The site considered here, on a bacterial N-acetyltransferase domain-containing protein, poses a problem of mixed chemistry. Its helices present leucine, isoleucine, proline and alanine close to histidines, aspartates and arginines. A binder must cover the nonpolar groups while accommodating neighbors that give up their water reluctantly.

The target sequence is: MLKIRPEALTDIPAIHHVHSLAFGRVNEADLVDALRRVGTLTISLVAVQAQRVVGHIAFSPVTIVSDTAAVEAIGLASMAVLPDYQRQGIGSQLVQAGLATCGKTR

The starting binder, a nanobody, is: QVQLVETGGGLVQAGGSLRLSCATSGFTFDGQYMGWYRQAPGKERELVASISYSGNPAYADSVKGRFTISRDNAKNTISLEMNSLKPDDTAVYYCNIIPYYGTPGENWGQGTQVTVSS

Predicted starting complex, target first:
Amino acid sequence: MLKIRPEALTDIPAIHHVHSLAFGRVNEADLVDALRRVGTLTISLVAVQAQRVVGHIAFSPVTIVSDTAAVEAIGLASMAVLPDYQRQGIGSQLVQAGLATCGKTR
Amino acid sequence: QVQLVETGGGLVQAGGSLRLSCATSGFTFDGQYMGWYRQAPGKERELVASISYSGNPAYADSVKGRFTISRDNAKNTISLEMNSLKPDDTAVYYCNIIPYYGTPGENWGQGTQVTVSS
């Protein structure tokens, strides 16, 4: 059974692993670590199946700047699902859970 | 063979400070997420601080703002600076890797006792 929950401290290496494998590079995984270090990892949810982290989604603050204003918002920073678990609806569930969390934090 | 040696524990009054150190050998330190765990009497071991291979720290809410984890890849060591200690911080403290799934195996050090009196 798939469970989506906030990250725990013990998930951090698994989260890095998931992004690294899904993207085939460390850039997105390192971004998530950096956002956490500077305190801007506003929403971080893991997808867990059989006690294994198989997916992750991260949101961070963004500023949308126009000619006359700046608007603060929450943007998708990165999302990843382990290759062997892709195309099973996990990504869609992570997005829905992340958006629901953004609605609660307004 | 893997070795993890924790030092620096002791008895301190509430509000006090301690600095723990962990010497490691027998594995590739530079590629590991490392952490400090603690175990209070009658409780399970819990992770309280982590540090990535490149030095990015993270903390449990119970210690955030009071504890600082650091690593020295040249010496294969990690440290934990503990400030504003509370009686609830009383535990045996251990260092280990943080695996990307599961728990660390059987390779634990003896730990170092931290006792915080009120």

Residues are numbered sequentially along each chain, without an antibody numbering scheme. All structures and changes in binding described here are computed, and none has been checked by measurement.

At the start, the binder's Tyr33, in CDR1, lies against the target's Ile12, Pro13 and His16 and hydrogen-bonds to its Asp33. Framework Leu47 covers the target's Leu9 and Thr10. In CDR2, Tyr53 hydrogen-bonds to the target's His16 and Asp30, while Asn56 and Pro57 meet its Arg37. In CDR3, Ile98 and Tyr100 rest on the target's Pro13, and Tyr100 also reaches His17. Each mutant is made from, and compared with, the best design so far, called the working design. Replacements always refer to the binder.

The first mutant is N56Y + I98V + G105P. Asn56 hydrogen-bonds to and lies against the target's Arg37, Ile98 touches its Pro13, and Gly105 in CDR3 has no lasting contact. Predicted affinity goes up, and the mutant becomes the working design. Tyr56 gives up the hydrogen bond but spreads across the target's Asp33, Ala34 and Arg37. Val98 still touches Pro13, and Pro105 stays clear of the target. A broad ring covering more of the helix is a plausible source of the gain, although the replacements are not tested separately.

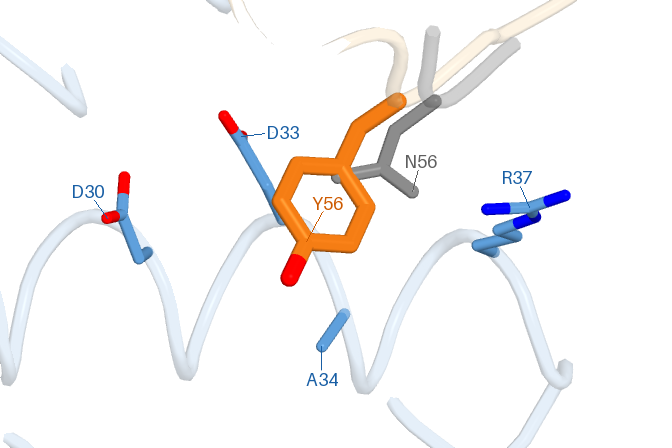
N56Y beside the target's Asp30, Asp33, Ala34 and Arg37, with the old side chain in gray, the new one in orange and target residues in blue. Throughout, dashed lines are the polar contacts of just the one model drawn; the text counts only contacts that most of the models share.

In S50F + S54N, both in CDR2, Ser50 only grazes the target's Leu9 and Ile12, and Ser54 has no steady partner. Judged against the working design, the modelled hold is far looser. Phe50 does settle on Leu9 and Ile12, Asn54 brushes the target's Asp30, and the binder's Tyr53 gains a hydrogen bond to His16. However, Tyr33 loses the target's Ile12 and His16, and Tyr56 loses its Asp33. The added bulk probably displaces contacts worth more than those it makes.

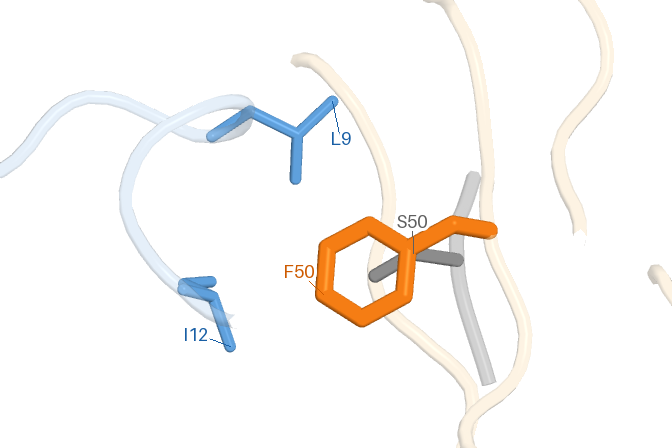
S50F with the target's Leu9 and Ile12.

The mutant Y56N + A58I restores the asparagine in place of the ring lying on the target's Asp33, Ala34 and Arg37, and enlarges Ala58, a CDR2 residue that lightly touches its Leu9, Ile12 and Arg36. After these replacements, the binder is expected to suffer a large loss in affinity. No reliable binding arrangement emerges. Since Asn56 is compatible with the starting complex, crowding by Ile58 may add to the cost of removing the ring.

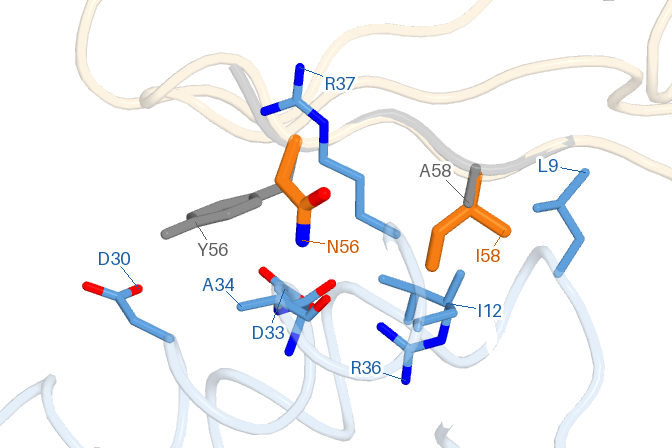
Y56N + A58I laid onto the earlier design's pose, with the target's Leu9, Ile12, Asp30, Asp33, Ala34, Arg36 and Arg37.

In S54N + A58R + Y100F, Ser54 is free of the target, Ala58 skims its Leu9, Ile12 and Arg36, and Tyr100 covers its Pro13 and His17. Computed affinity turns out much lower. The binder cannot be placed with confidence, so any explanation is tentative. A long cation would seem ill suited to nonpolar residues and the target's Arg36, but the other replacements may share the blame.

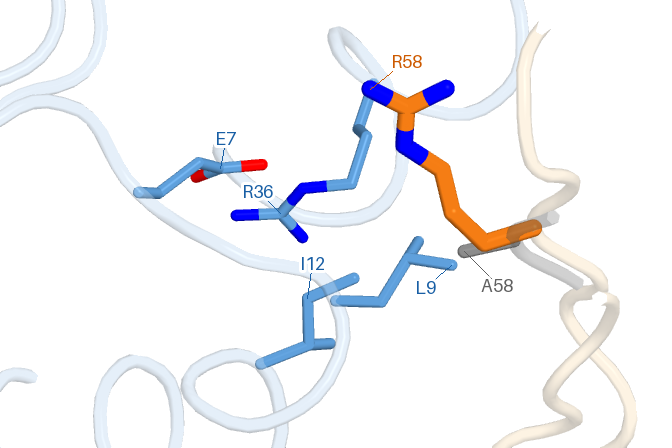
A58R with the target's Glu7, Leu9, Ile12 and Arg36.

The mutant A58N + Y59F + P99F alters three light contacts: Ala58 with the same target patch, its neighbor Tyr59 with Leu9, and Pro99 of CDR3 with Pro13. The predicted outlook for binding is strongly negative. Asn58 presses on the target's Ile12, neither phenylalanine improves on the old contact, and the binder's Tyr56 loses Ala34. An amide against a hydrocarbon side chain may pay for dehydration without recovering a hydrogen bond, and removing Pro99 may loosen its loop.

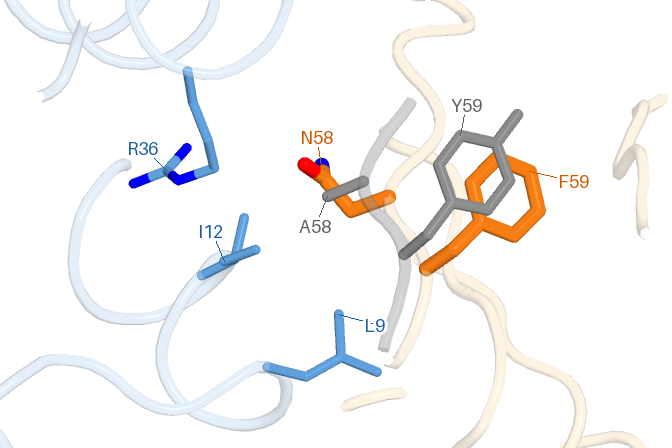
A58N + Y59F with the target's Leu9, Ile12 and Arg36.

In Y33I + Y56H + A58P, Tyr33 starts on the target's Ile12, Pro13, His16 and Asp33, Tyr56 on its Asp33, Ala34 and Arg37, and Ala58 at the edge of Leu9, Ile12 and Arg36. Predicted affinity goes sharply down. No dependable complex is obtained. Shrinking both tyrosines presumably removes much of the complementary surface, though the proline's share cannot be separated.

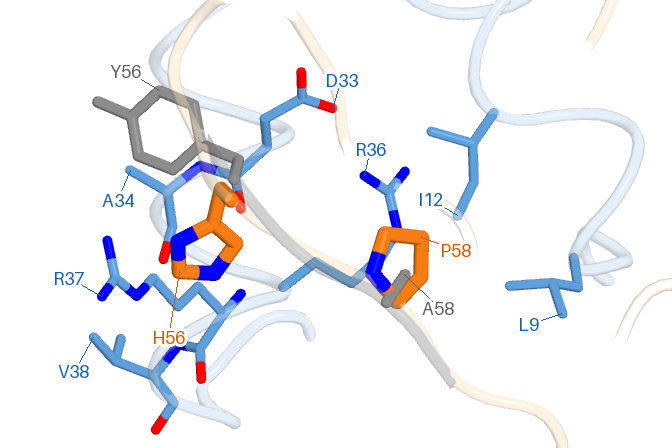
Y56H + A58P laid onto the earlier design's pose, with the target's Leu9, Ile12, Asp33, Ala34, Arg36, Arg37 and Val38.

The mutant Y56F + A58P + Y100F removes the hydroxyls from Tyr56, on the target's Asp33, Ala34 and Arg37, and Tyr100, on its Pro13 and His17, and again replaces the lightly touching Ala58. Relative to the working design, the computed hold is much weaker. Yet Phe56 lies on the target's Asp33, Arg36 and Arg37, Pro58 rests on Leu9 and Ile12, and Phe100 keeps the old partners. These contacts do not explain the loss. Proline may strain the backbone, or the hydroxyls may suit their polar surroundings.

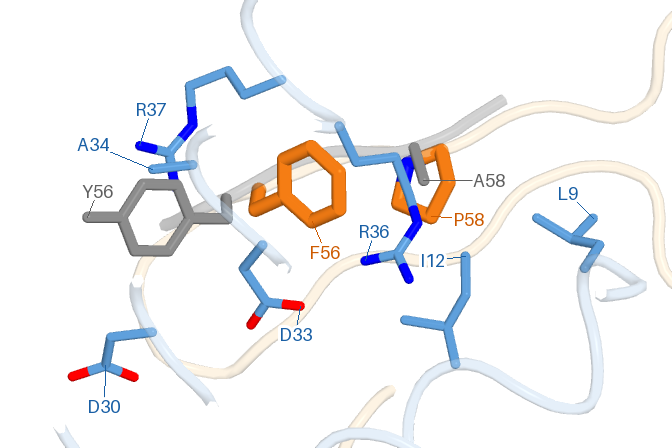
Y56F + A58P with the target's Leu9, Ile12, Asp30, Asp33, Ala34, Arg36 and Arg37.

In D30S + G31S + Y53P, the binder's Asp30 and Gly31, in CDR1, have no steady contacts, and Tyr53 by now only brushes the target's His16, Val26 and Asp30. After the change, the binder is expected to show rough parity in affinity, and the working design stays. None of the new residues engages the target. Despite its initial hydrogen bonds, Tyr53 appears to contribute little at this stage.

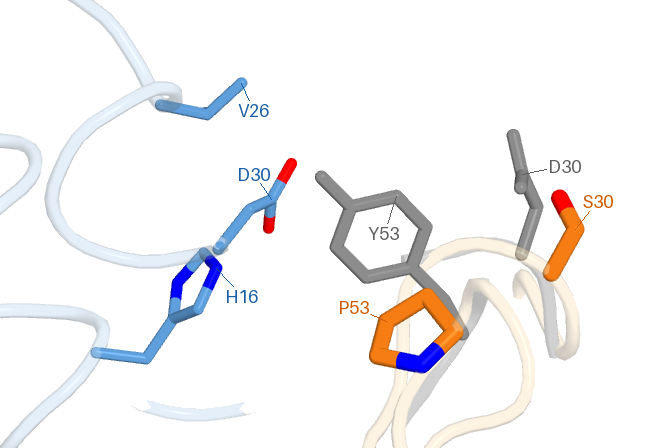
Y53P + D30S with the target's His16, Val26 and Asp30.

The mutant Y53F + P99L + Y100F changes the marginal Tyr53, together with Pro99, which grazes the target's Pro13, and Tyr100, which covers Pro13 and His17. Modelled affinity proves far lower. The binder finds no convincing position. Because position 53 has just tolerated a more drastic change, suspicion falls on CDR3, where the proline may hold the tyrosine ring in place.

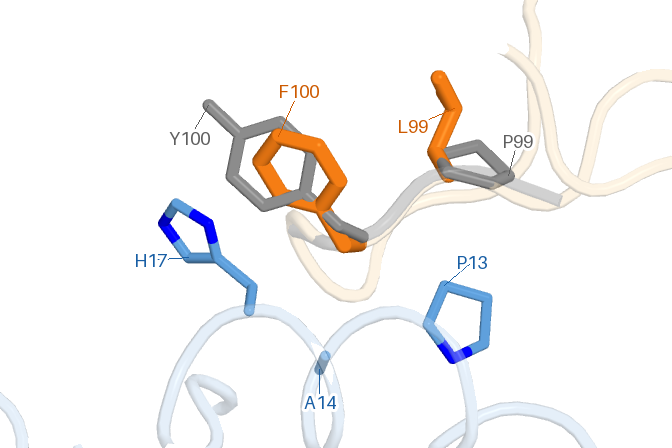
Y100F + P99L with the target's Pro13, Ala14 and His17.

In Q32E + Y33F, Gln32 of CDR1 has no stable contact, while Tyr33 lies on the target's Ile12, Pro13 and His16 and hydrogen-bonds to its Asp33. The computed outlook is positive, and this mutant becomes the working design. Phe33 keeps the packing without the hydrogen bond, Glu32 makes no steady contact, and the binder's Tyr56 extends to the target's Asp30. The ring thus seems to matter more than the hydroxyl, whose bond may barely repay the dehydration of an aspartate. Glu32 could also contribute indirectly.

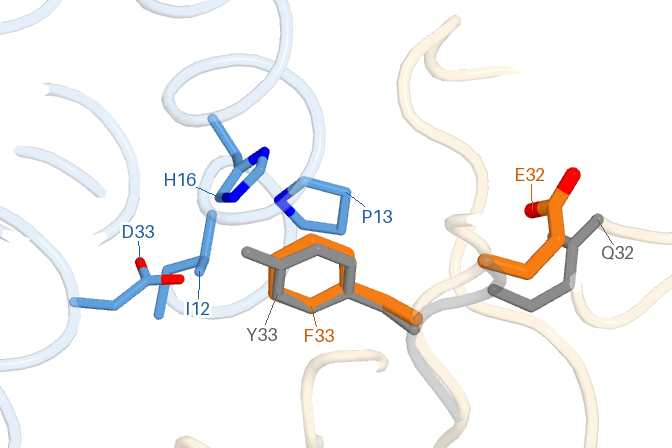
Y33F + Q32E with the target's Ile12, Pro13, His16 and Asp33.

The mutant F33I + A58V puts branched side chains in place of Phe33, on the target's Ile12, Pro13 and His16, and Ala58, near its Leu9, Ile12 and Arg36. Predicted affinity falls steeply. No trustworthy pose results. Isoleucine is nonpolar but lacks a flat face to lay against proline and histidine, and valine may crowd position 58.

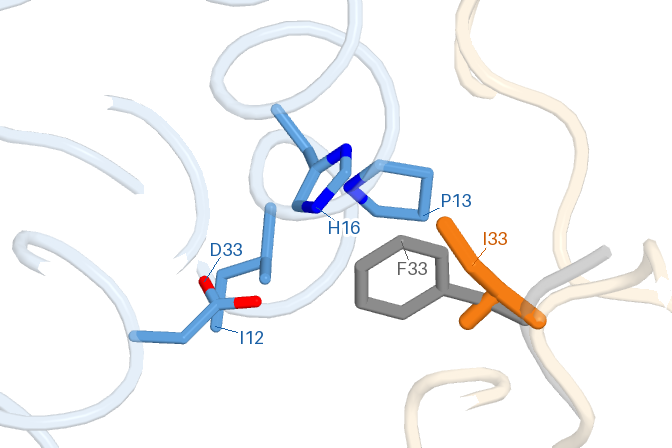
F33I laid onto the earlier design's pose, with the target's Ile12, Pro13, His16 and Asp33.

In F33L + Y59Q + V98Y, Phe33 has those same partners, Tyr59 skims the target's Leu9, and Val98 sits on its Pro13. Judged against the working design, the expected grip is far looser. Again the binder's position is uncertain. Leucine may be no better a substitute for the ring than isoleucine, and tyrosine may overfill a space that accepts valine or isoleucine.

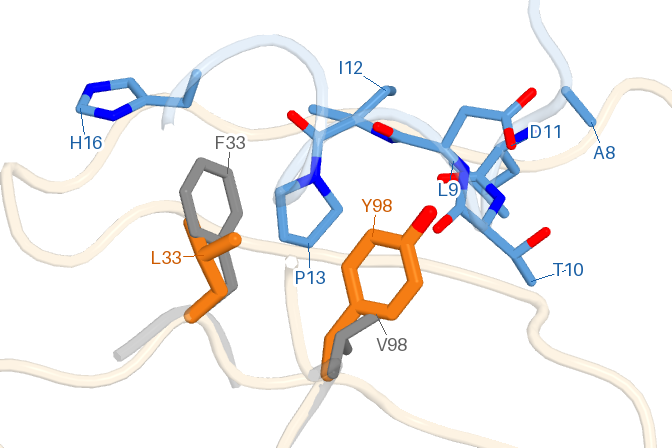
F33L + V98Y laid onto the earlier design's pose, with the target's Ala8, Leu9, Thr10, Asp11, Ile12, Pro13 and His16.

The mutant D30S + G31D + Y53P changes the binder's Asp30, Gly31 and Tyr53, none of which now has a steady partner. After these replacements, predicted affinity is about level with that of the working design, which is retained. The new residues also stay off the target, although the binder's Tyr100 gains a contact with Ala14. These positions appear tolerant because they lie outside the packed interface.

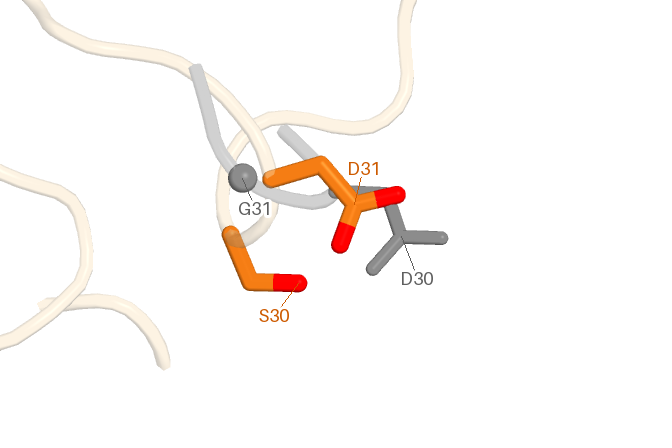
D30S + G31D, with the old binder laid onto the new pose and no target residue near enough to draw.

In E32N + F33Y + A58G, Glu32 has no lasting contact, Phe33 covers the target's Ile12, Pro13 and His16, and Ala58 grazes its Leu9, Ile12 and Arg36. Computed affinity turns out lower. Tyr33 recovers the hydrogen bond to the target's Asp33, Asn32 stays clear, and Gly58 just brushes Leu9 and Ile12. Restoring that bond is evidently not enough to help this combination. Glycine may also make CDR2 too flexible, but the losses of Glu32 and Phe33 could equally be responsible.

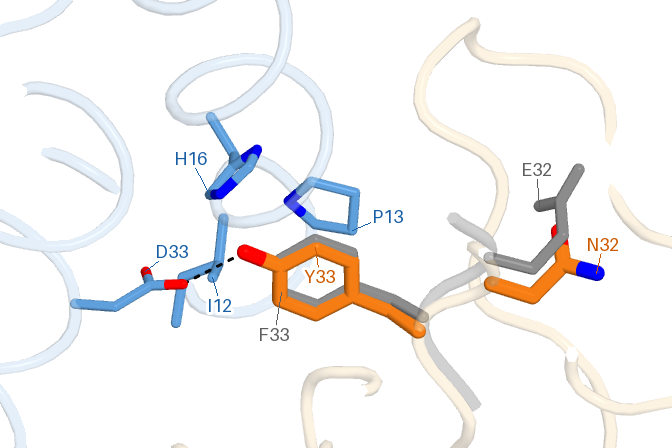
F33Y + E32N with the target's Ile12, Pro13, His16 and Asp33.

The mutant Y53P + Y101T + T103E alters Tyr53 in CDR2 and Tyr101 and Thr103 in CDR3, all without steady target contacts. The predicted outlook is positive, and the mutant becomes the working design. The new residues make no steady contacts either, so contacts cannot account for the gain. Y53P has appeared in roughly neutral mutants, which hints at an effect of the CDR3 replacements, perhaps on loop shape or charge.

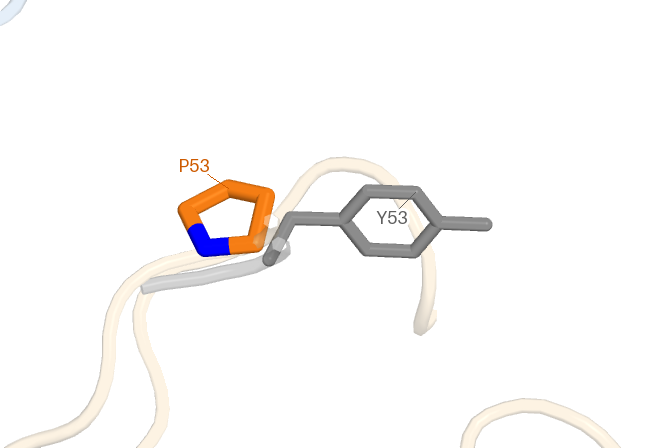
Y53P, with no target residue near enough to draw.

In P57Y + Y100G, Pro57 rests on the target's Arg37 and Tyr100 on its Pro13 and His17. Modelled affinity goes down. The binder adopts a different pose, with Tyr57 grazing the target's Leu21 and Gly24, and Gly100 forming a backbone-to-backbone hydrogen bond with its Val53. Changing supports on both helices probably leaves too little to fix the original orientation.

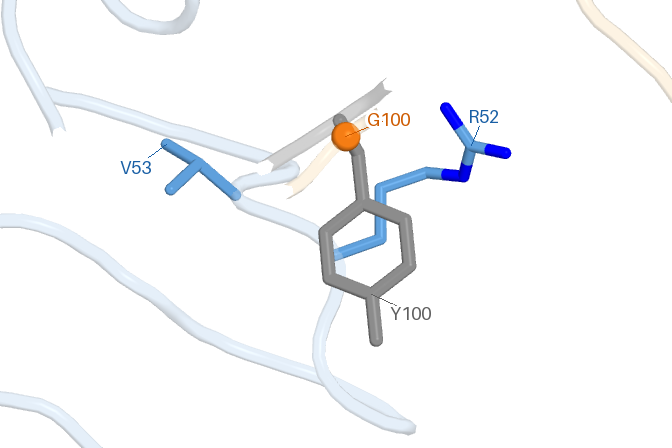
Y100G with the target's Arg52 and Val53, the old binder laid onto the new pose.

The mutant G55T + Y56L + Y100K replaces Gly55 of CDR2, which skims the target's Arg37, Tyr56, which spans its Asp30, Asp33, Ala34 and Arg37, and Tyr100, on its Pro13 and His17. Against the working design, the predicted hold is looser. Thr55 has no steady contact, Leu56 retains only Asp33, and Lys100 still lies along Pro13 and His17. The reduced coverage at position 56 is a likely cause, and a flexible lysine may imitate a ring imperfectly.

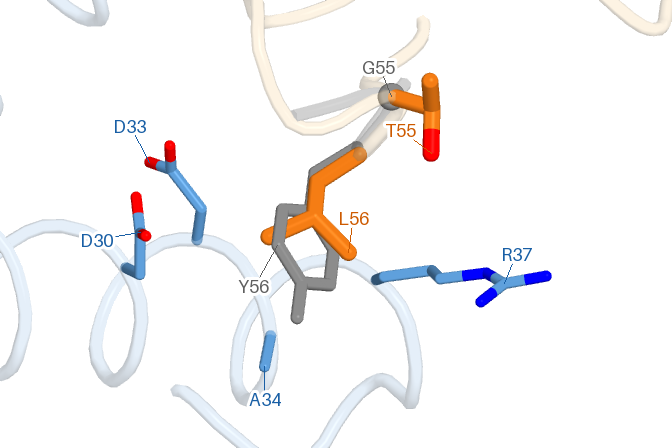
Y56L + G55T with the target's Asp30, Asp33, Ala34 and Arg37.

In Y56R + P99K + Y100T, Tyr56 again starts across the target's Asp30, Asp33, Ala34 and Arg37, Pro99 beside its Pro13, and Tyr100 on Pro13 and His17. After the change, the binder is expected to lose much affinity. Arg56 comes close to the like charge of the target's Arg37, Lys99 brushes Pro13 and Ala14, and Thr100 keeps the old partners. The pose shifts: Phe33 loses the target's Ile12 and His16, and Pro57 loses Arg37. New contacts of Val98 with the target's Thr10, Glu103 with its Gln51, and the Thr101 backbone with its Val53 do not compensate. Charge repulsion plausibly contributes.

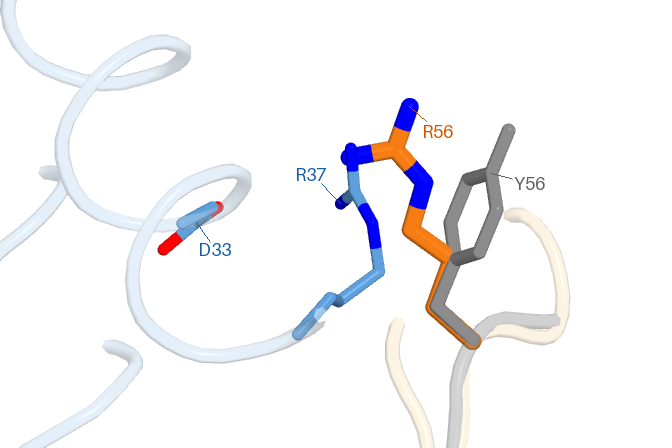
Y56R with the target's Asp33 and Arg37, the old binder laid onto the new pose.

The best design overall carries Q32E + Y33F + Y53P + N56Y + I98V + Y101T + T103E + G105P. It is predicted to bind far better than the starting nanobody, through a confidently modelled interface.

Its sequence is: QVQLVETGGGLVQAGGSLRLSCATSGFTFDGEFMGWYRQAPGKERELVASISPSGYPAYADSVKGRFTISRDNAKNTISLEMNSLKPDDTAVYYCNIVPYTGEPPENWGQGTQVTVSS

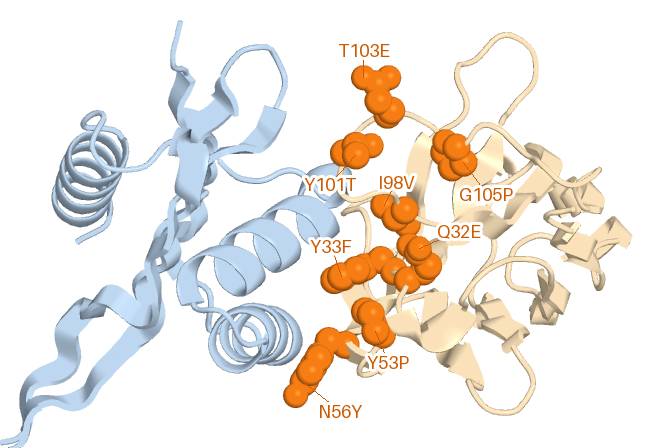
The final complex, with the target in pale blue, the binder in pale orange and side chains that differ from the start as orange spheres.

For this target, the predictions favor broad ring contacts over individual hydrogen bonds. The binder's position 33 is best served by an aromatic ring, phenylalanine in the best design, on the target's Ile12, Pro13 and His16. Position 56 favors tyrosine across the target's Asp30, Asp33, Ala34 and Arg37, and position 100 tyrosine on its Pro13 and His17. Compact nonpolar residues complete the interface: Leu47 on the target's Leu9 and Thr10, Pro57 on its Arg37, and Val98 on its Pro13. Binder positions 30, 31 and 53 appear tolerant.

Since the replacements come in groups, the cautions are inferences. The predictions favor keeping Ala58 and Pro99, as every mutant altering either fares worse, and even phenylalanine at position 100 appears only in much poorer mutants. They weigh against bulk at positions 50 and 98, aliphatic substitutes for the rings at 33 and 56, and a positive charge facing the target's Arg37.